Interviewer: The target is bacterial phage tail protein X: MSVMYRTKQADVLDAVVFKYYDGQPGALEQVLDANKGIADYGAILPAGVEIDFPELPKPSVKESVRLW

The starting binder is an antibody Fv: VH: EVQLVESGGGLVQPGGSLRLSCAASIFTFRKFDMNWVRQAPGKGLEWVGEIESEGSTITTHYAESVKGRFTISRDDSKNSLYLQMNSLKTEDTAVYYCARDRLKDFYFFLKGETFGPWGQGTTVTVSS VL: DIVMTQTPLSLSVTPGQPASISCKSSQSLLYDDIPDYLNWVLQKPGQSPQRLIYEASRRASGVPDRFSGSGSGTDFTLKISRVEAEDVGVYYCMQNLEPLTFGQGTKLEIK

This is the structural model for those sequences.
């Protein structure tokens, strides 16, 4: 199951990613990996693009619980 | 993989109190609005209330039939949702479900579902 | 509150025949250019509700192709192209644009 983001006109992907993942390091790279071809839109995104926001790999914690 | 488990149901006298819990399995619990929904025997689904996901102010909303008597809370650190029920009436007899709602931001959604999962329910019986 | 009105409230269908359920909302479930906040759920006898349709027309995971949703704004329809015995239960439309509200439910039976 994945969370999807539907873009607004003139969205900047790294800003949306930063806000959603609360600044977690590596989040943008994971989103780019999950959405091959997203970079072809350039720095500013048009409205209506559906972007997969994956569950990120957990930091090295012994009890696997995703950060809230 | 995502699961919701309700607990705390039981038999209680009119005027009594009961506290229901809903334990969520692993997901980003704090980002989702959460709902309590109930179903009286032989009746349809009835919304009880919601608690919004985190933000500058966490807001709750209630059905008129329970307003002032029921209180919804959440503990995001424990992935838990609660329903405190006071001044219970026989009309509150029902199976109570918790359910995950959408994300607060309208532009985020769940592929394959925008509401759910539902728990299996916990039964509350209000009888003298 | 957004009032959800379902018709019919009861439906008796011969196996293999189509079925159609209407749902009307008291106000639009469309927010900006985002698909409608209209969901269909099925409650089979003795079970908790389960997801069928979201965003008015998108099937939830594992839902057979014979289920389809359509409509926009305030008028929505759930169709079952060919009813099977396992489709028995109560169908609810519900909206989650605002605090959640449900239709009254449509009981589907096999005759």
């Amino acid at each position: 199951m994945s969370v999807m983001y539907r873009t607004k006109q003139a969205d900047v992907l790294d800003a949306v990613v930063f806000k959603y993942y609360d600044g977690q390091p590596g989040a943008l790279e994971q989103v780019l990996d999950a959405n091959k071809g997203i970079a072809d839109y350039g720095a500013i995104l048009p409205a209506g693009v559906e972007i997969d926001f994956p569950e990120l790999p957990k930091p090295s914690v012994k009890e696997s619980v995703r950060l809230w | 993989e995502v699961q919701l488990v309700e607990s705390g149901g039981g038999l209680v006298q009119p005027g009594g109190s009961l506290r229901l819990s809903c334990a969520a399995s692993i997901f980003t619990f704090r980002k989702f609005d959460m709902n309590w929904v109930r179903q009286a025997p032989g009746k349809g689904l009835e919304w009880v209330g919601e608690i919004e996901s985190e933000g500058s102010t966490i807001t709750t909303h209630y059905a008129e039939s329970v307003k002032g008597r029921f209180t919804i809370s959440r503990d995001d650190s424990k992935n838990s949702l609660y329903l405190q029920m006071n001044s219970l009436k026989t009309e509150d007899t029902a199976v109570y479900y918790c359910a995950r709602d959408r994300l607060k931001d309208f532009y985020f959604f769940l592929k394959g579902e925008t509401f759910g999962p539902w728990g299996q329910g916990t039964t509350v019986t209000v009888s003298s | 509150d957004i009032v959800m009105t379902q018709t019919p409230l009861s439906l008796s269908v011969t196996p293999g025949q189509p079925a159609s359920i209407s749902c009307k909302s008291s106000q639009s479930l469309l927010y900006d250019d985002i698909p409608d906040y209209l969901n269909w759920v099925l409650q089979k006898p003795g079970q908790s509700p389960q997801r069928l349709i979201y965003e008015a027309s998108r099937r939830a995971s594992g839902v057979p192709d014979r289920f389809s949703g359509s409509g926009s704004g305030t008028d929505f329809t759930l169709k079952i192209s060919r009813v099977e015995a396992e489709d028995v239960g109560v169908y609810y439309c519900m909206q989650n644009l605002e605090p959640l509200t449900f239709g009254q439910g449509t009981k589907l039976e096999i005759k």

With each chain numbered sequentially, where do they meet?

Designer: Heavy CDR-H3 runs along the target's N-terminal strand, where heavy Tyr107, Phe109 and Lys111 form backbone hydrogen bonds with target Arg6, Met4 and Ser2. CDR-H1 reaches target Tyr20 and Asp22, and the light chain sits by target Arg6 and Glu50. All structures and outcomes here are computed, not measured, and may be mistaken.

Interviewer: Is binding enhanced by heavy R30S?

Designer: No, predicted binding is essentially unaltered. In CDR-H1, Arg30 makes a salt bridge with target Asp22 and touches target Trp68. Serine keeps neither contact, and heavy Lys31 stops resting against target Tyr20. These contacts seem dispensable, and the start remains the running best.

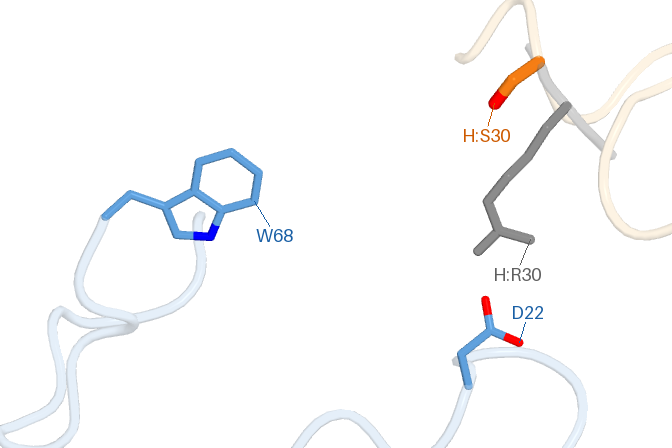
Heavy R30S beside target Asp22 and Trp68, with the old side chain gray, the new one orange and target residues blue. These views use one predicted model apiece and draw its polar contacts as dashes; the text counts only contacts that most of the models share.

Interviewer: Is it true, as my colleague thinks, that heavy F108N binds more poorly?

Designer: Yes, far more poorly in the prediction. Phe108, in CDR-H3, nestles among target Val3, Tyr5, Tyr20 and Phe53. A small polar amide probably cannot replace a ring in that hydrophobic patch, though this design yields no reliable pose to inspect.

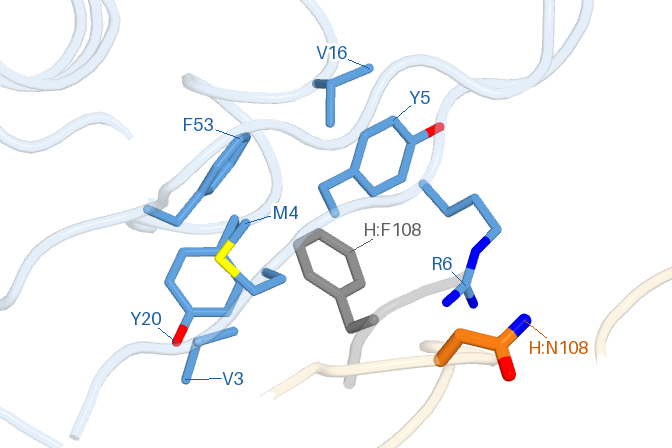
Heavy F108N laid onto the earlier pose, with target Val3, Tyr5, Tyr20 and Phe53.

Interviewer: Would heavy L110V be worth keeping?

Designer: Yes, predicted binding improves, making this the running best. Leucine at this CDR-H3 position touches target Met1 and Val3, while valine touches only Met1. Meanwhile, heavy Phe27 and Phe32 close around target Met1, and heavy Thr28 gains a hydrogen bond to target Glu55. The shorter side chain may let CDR-H1 settle closer.

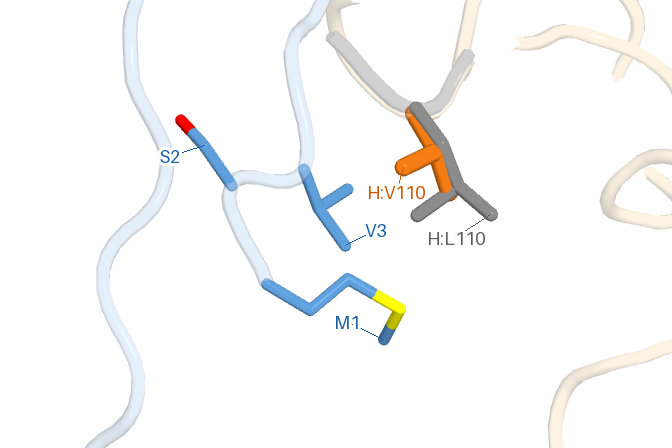
Heavy L110V with target Met1, Ser2 and Val3.

Interviewer: Should heavy F108A be considered a downgrade?

Designer: Yes, a large predicted downgrade. In the running best, the ring lies against target Tyr5, Tyr20 and Phe53. Alanine's methyl group would presumably leave that space empty, but the resulting complex cannot be placed with confidence.

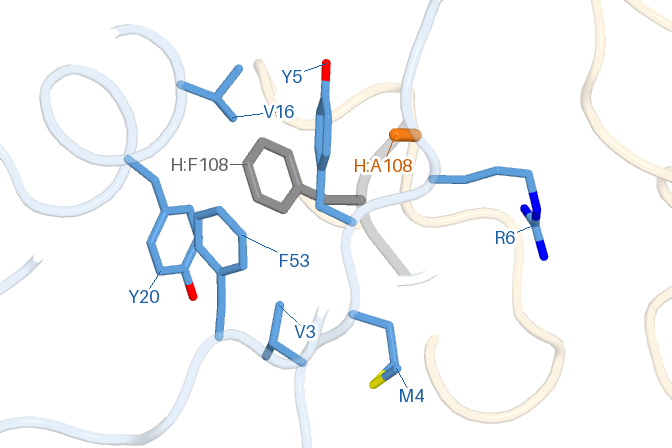
Heavy F108A laid onto the earlier pose, with target Tyr5, Tyr20 and Phe53.

Interviewer: How does heavy Y107H stack up against the running best?

Designer: Roughly level, as modelled. Histidine preserves this CDR-H3 position's contacts with target Tyr5 and Lys8 and its backbone bond to target Arg6. It also leans on that arginine and adds a hydrogen bond to its backbone, without evident benefit. Tyrosine stays.

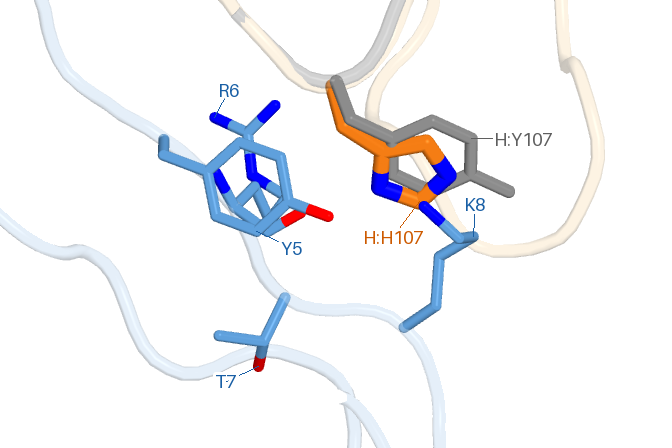
Heavy Y107H with target Tyr5, Arg6 and Lys8.

Interviewer: Does light D33M gain or lose affinity?

Designer: Neither; computed affinity is conserved. This CDR-L1 position has no lasting target contact as aspartate or methionine, which may explain why removing its charge matters little. Heavy Tyr107 picks up a contact with target Arg6, but the swap is not retained.

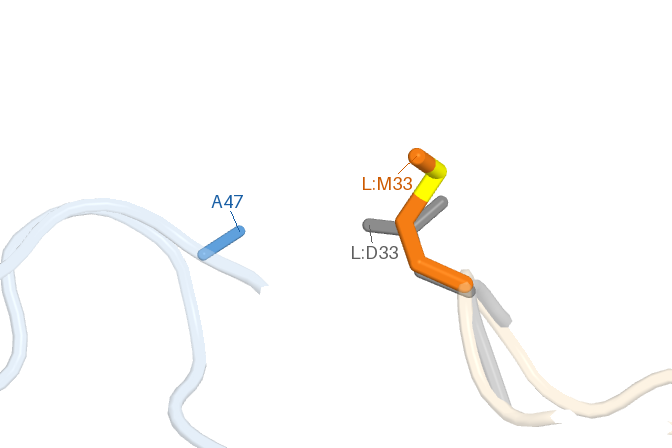
Light D33M with target Ala47.

Interviewer: Does heavy F108V enhance binding?

Designer: No, predicted binding is greatly diminished, and the pose is uncertain. Valine is hydrophobic, yet it fares poorly, as asparagine and alanine do. I infer that spanning target Tyr5, Tyr20 and Phe53 takes the reach and flat face of a ring.

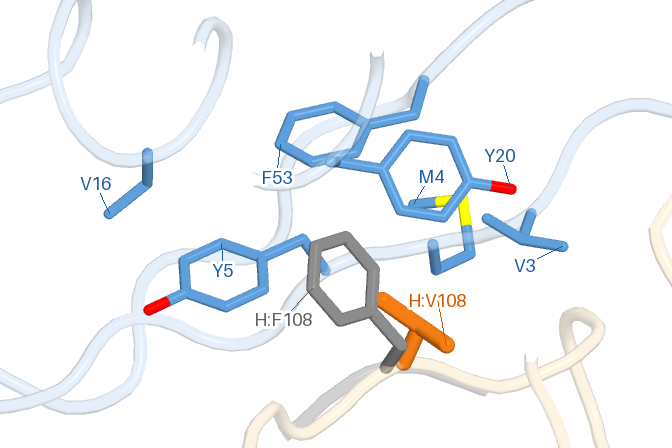
Heavy F108V with target Tyr5, Tyr20 and Phe53.

Interviewer: Does heavy V110I bind more poorly, as my colleague suspects, or not?

Designer: It does, according to the prediction. Isoleucine keeps target Met1 and regains target Val3, but the hydrogen bond from heavy Thr28 to target Glu55 goes, as does the salt bridge from heavy Lys31 to target Asp22. Both leucine and isoleucine trail valine, suggesting that extra bulk here disturbs CDR-H1.

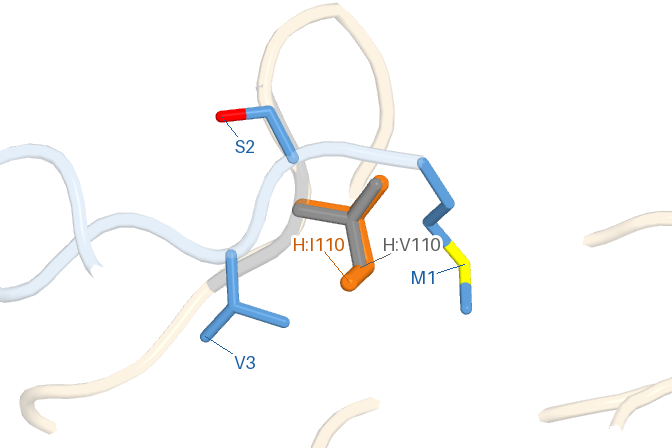
Heavy V110I with target Met1, Ser2 and Val3.

Interviewer: If heavy F115R were adopted, would it be worth keeping?

Designer: Yes, modelled binding improves, and it joins heavy L110V in the running best. Neither phenylalanine nor arginine holds a target contact at this CDR-H3 position, so the contacts do not explain the gain.

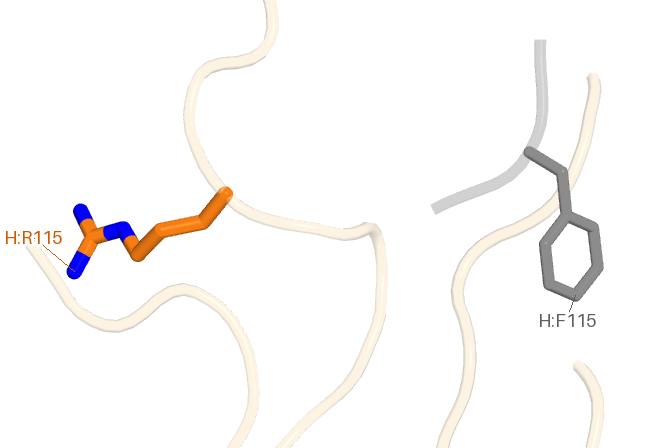
Heavy F115R, with the old binder laid onto the new pose and no target residue close enough to draw.

Interviewer: Would you call heavy T28R a downgrade?

Designer: No, the prediction is essentially a lateral move. Threonine's hydrogen bond to target Glu55 gives way to arginine's contacts with target Tyr20 and Tyr21, a hydrogen bond to the latter's backbone and a salt bridge with target Asp22. Its CDR-H1 neighbour Phe27 shifts from target Met1 to Tyr21 and Glu55, and heavy Leu103 reaches target Tyr20. Gains and losses may cancel, and threonine stays.

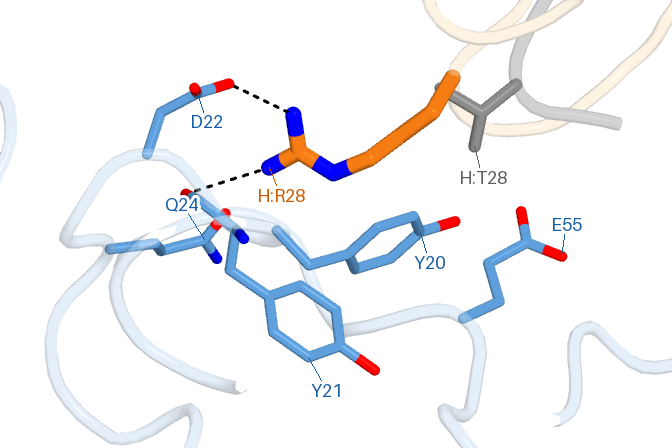
Heavy T28R with target Tyr20, Tyr21, Asp22 and Glu55.

Interviewer: How does heavy T114S compare with the running best?

Designer: About level in predicted binding, so it is left out. The swap removes a methyl group in CDR-H3, at a position where neither residue steadily engages the target.

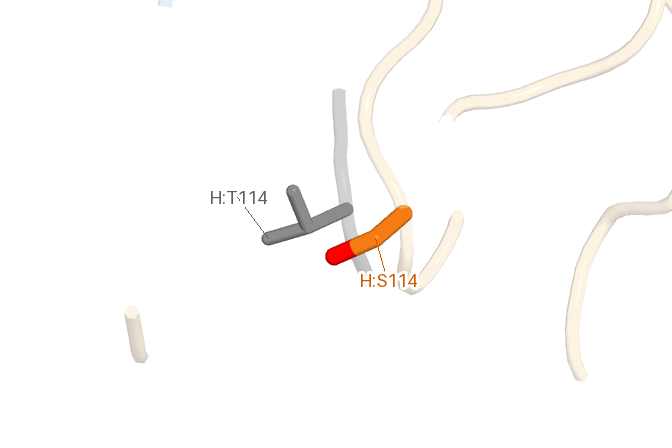
Heavy T114S, with no target residue near enough to show.

Interviewer: Does heavy R30T gain affinity or lose it?

Designer: Neither; affinity is expected to hold. Threonine gives up the salt bridge to target Asp22 and makes no replacement, echoing serine. That charge pair may barely repay the cost of shedding water. Arginine remains in place.

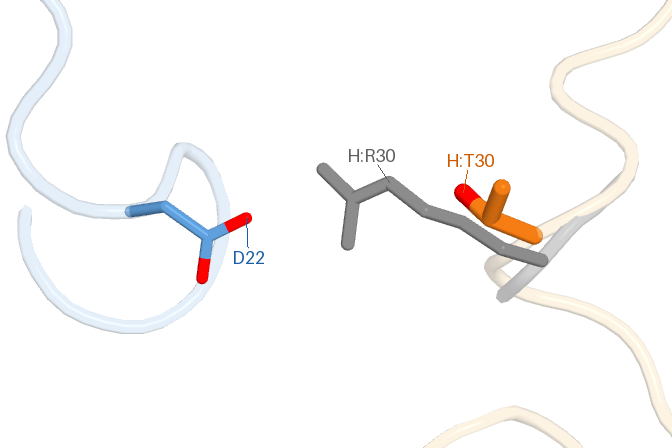
Heavy R30T with target Asp22.

Interviewer: Is binding enhanced by light R58D?

Designer: No, computed binding is essentially unchanged, and the running best stands. In CDR-L2, Arg58 pairs with target Glu50 but also sits near the like-charged target Arg6. Aspartate engages neither, so an attraction and a repulsion disappear together, perhaps offsetting each other.

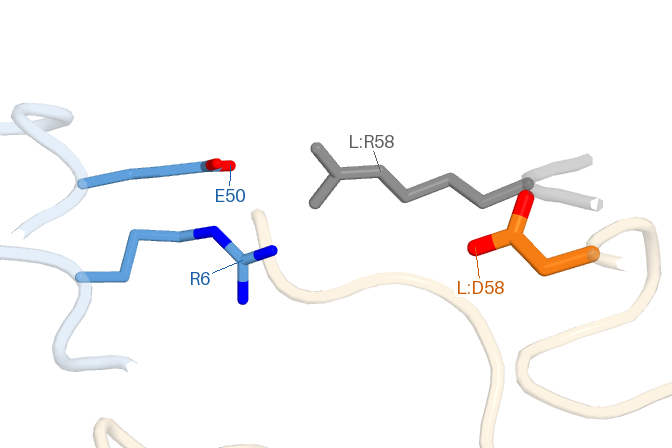
Light R58D with target Arg6 and Glu50.

Interviewer: My colleague thinks light P35V binds more poorly. What is your opinion?

Designer: Predicted binding is comparable. This CDR-L1 proline rests against target Arg6, whereas valine only grazes it. The contact appears to contribute little, and proline stays.

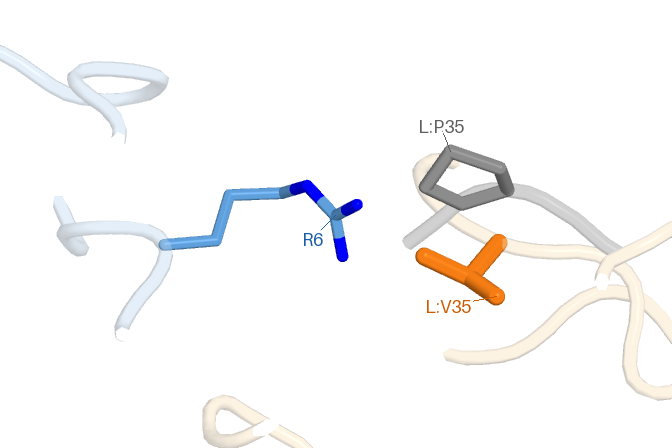
Light P35V with target Arg6.

Interviewer: Would light Y31H be worth adopting?

Designer: Not especially; modelled binding barely changes. Neither ring makes a persistent target contact from this spot in CDR-L1, so there is probably little to gain or lose.

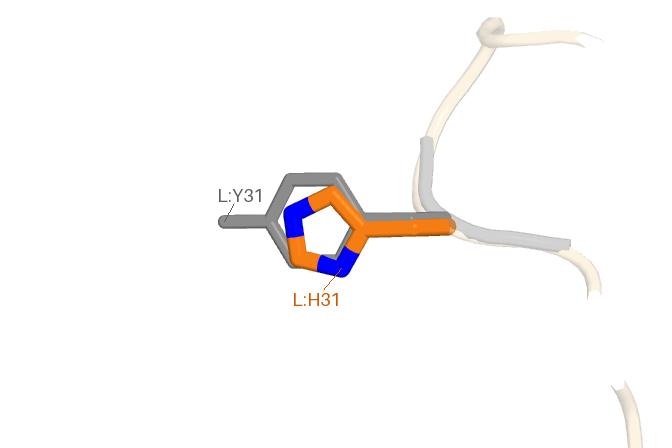
Light Y31H, with no target residue within drawing range.

Interviewer: Should heavy Y107E count as a downgrade?

Designer: Yes, it is a predicted downgrade. Glutamate retains the contacts with target Tyr5 and Lys8 and the backbone bond to target Arg6, and even forms a salt bridge with that lysine. Elsewhere, heavy Thr28 loses its bond to target Glu55. Since histidine matches tyrosine, a ring may suit this surface better than a negative charge.

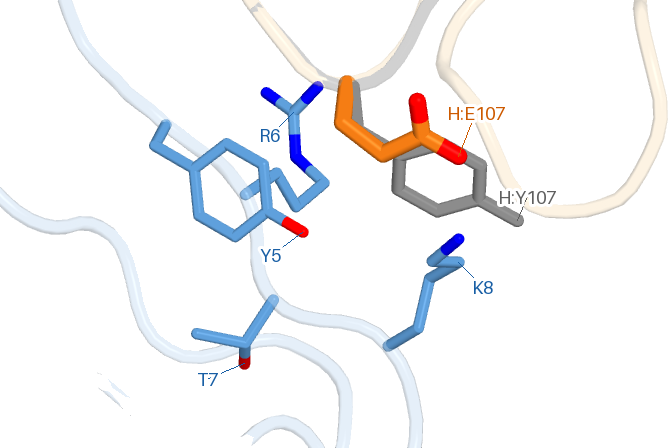
Heavy Y107E with target Tyr5, Arg6 and Lys8.

Interviewer: How does heavy D33I stack up?

Designer: Ahead in predicted binding, so it becomes the running best. Neither aspartate nor isoleucine steadily touches the target from this CDR-H1 position. Elsewhere, heavy Val2, Phe27 and Tyr107 gain contacts with target Met1, Glu55 and Arg6, respectively. Heavy Thr28 loses its hydrogen bond, and target Arg6 loses both its contact with light Pro35 and its salt bridge with light Glu55. The benefit seems indirect, perhaps from a hydrophobic residue reseating the loops.

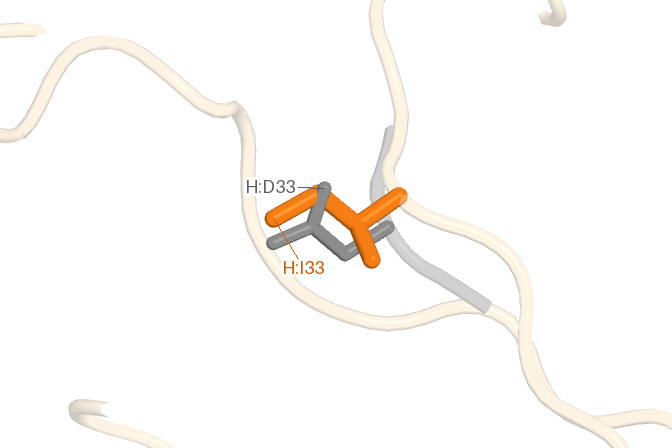
Heavy D33I, with no target residue close enough to appear.

Interviewer: Which design is best overall?

Designer: The one carrying heavy L110V+F115R+D33I, predicted to bind far better than the start, with a confidently modelled interface. Its sequence is: VH: EVQLVESGGGLVQPGGSLRLSCAASIFTFRKFIMNWVRQAPGKGLEWVGEIESEGSTITTHYAESVKGRFTISRDDSKNSLYLQMNSLKTEDTAVYYCARDRLKDFYFFVKGETRGPWGQGTTVTVSS VL: DIVMTQTPLSLSVTPGQPASISCKSSQSLLYDDIPDYLNWVLQKPGQSPQRLIYEASRRASGVPDRFSGSGSGTDFTLKISRVEAEDVGVYYCMQNLEPLTFGQGTKLEIK

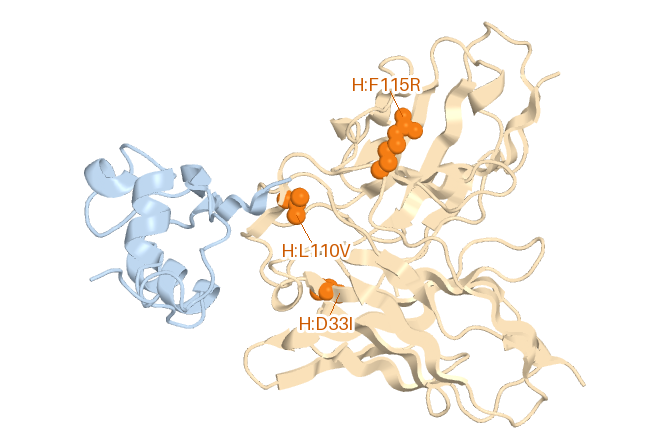
The whole final complex, with the target pale blue, the binder pale orange and the side chains of heavy L110V+F115R+D33I as orange spheres.

Interviewer: What does this target want from a binder?

Designer: The predictions favor an interface carried by the heavy chain, with Tyr107, Phe109 and Lys111 pairing their backbones with the target's first strand. They favor phenylalanine at heavy 108 against target Tyr5, Tyr20 and Phe53, a ring at heavy 107, and compact valine at heavy 110 beside target Met1. They also prefer isoleucine at heavy 33 and arginine at heavy 115, although neither makes a steady contact. Heavy 28, 30 and 114 and the light-chain positions tolerate the swaps tried.

Above all, they argue against small replacements for heavy Phe108, and then against glutamate at heavy 107 and extra bulk at heavy 110. An added salt bridge alone is no reason to expect tighter binding here.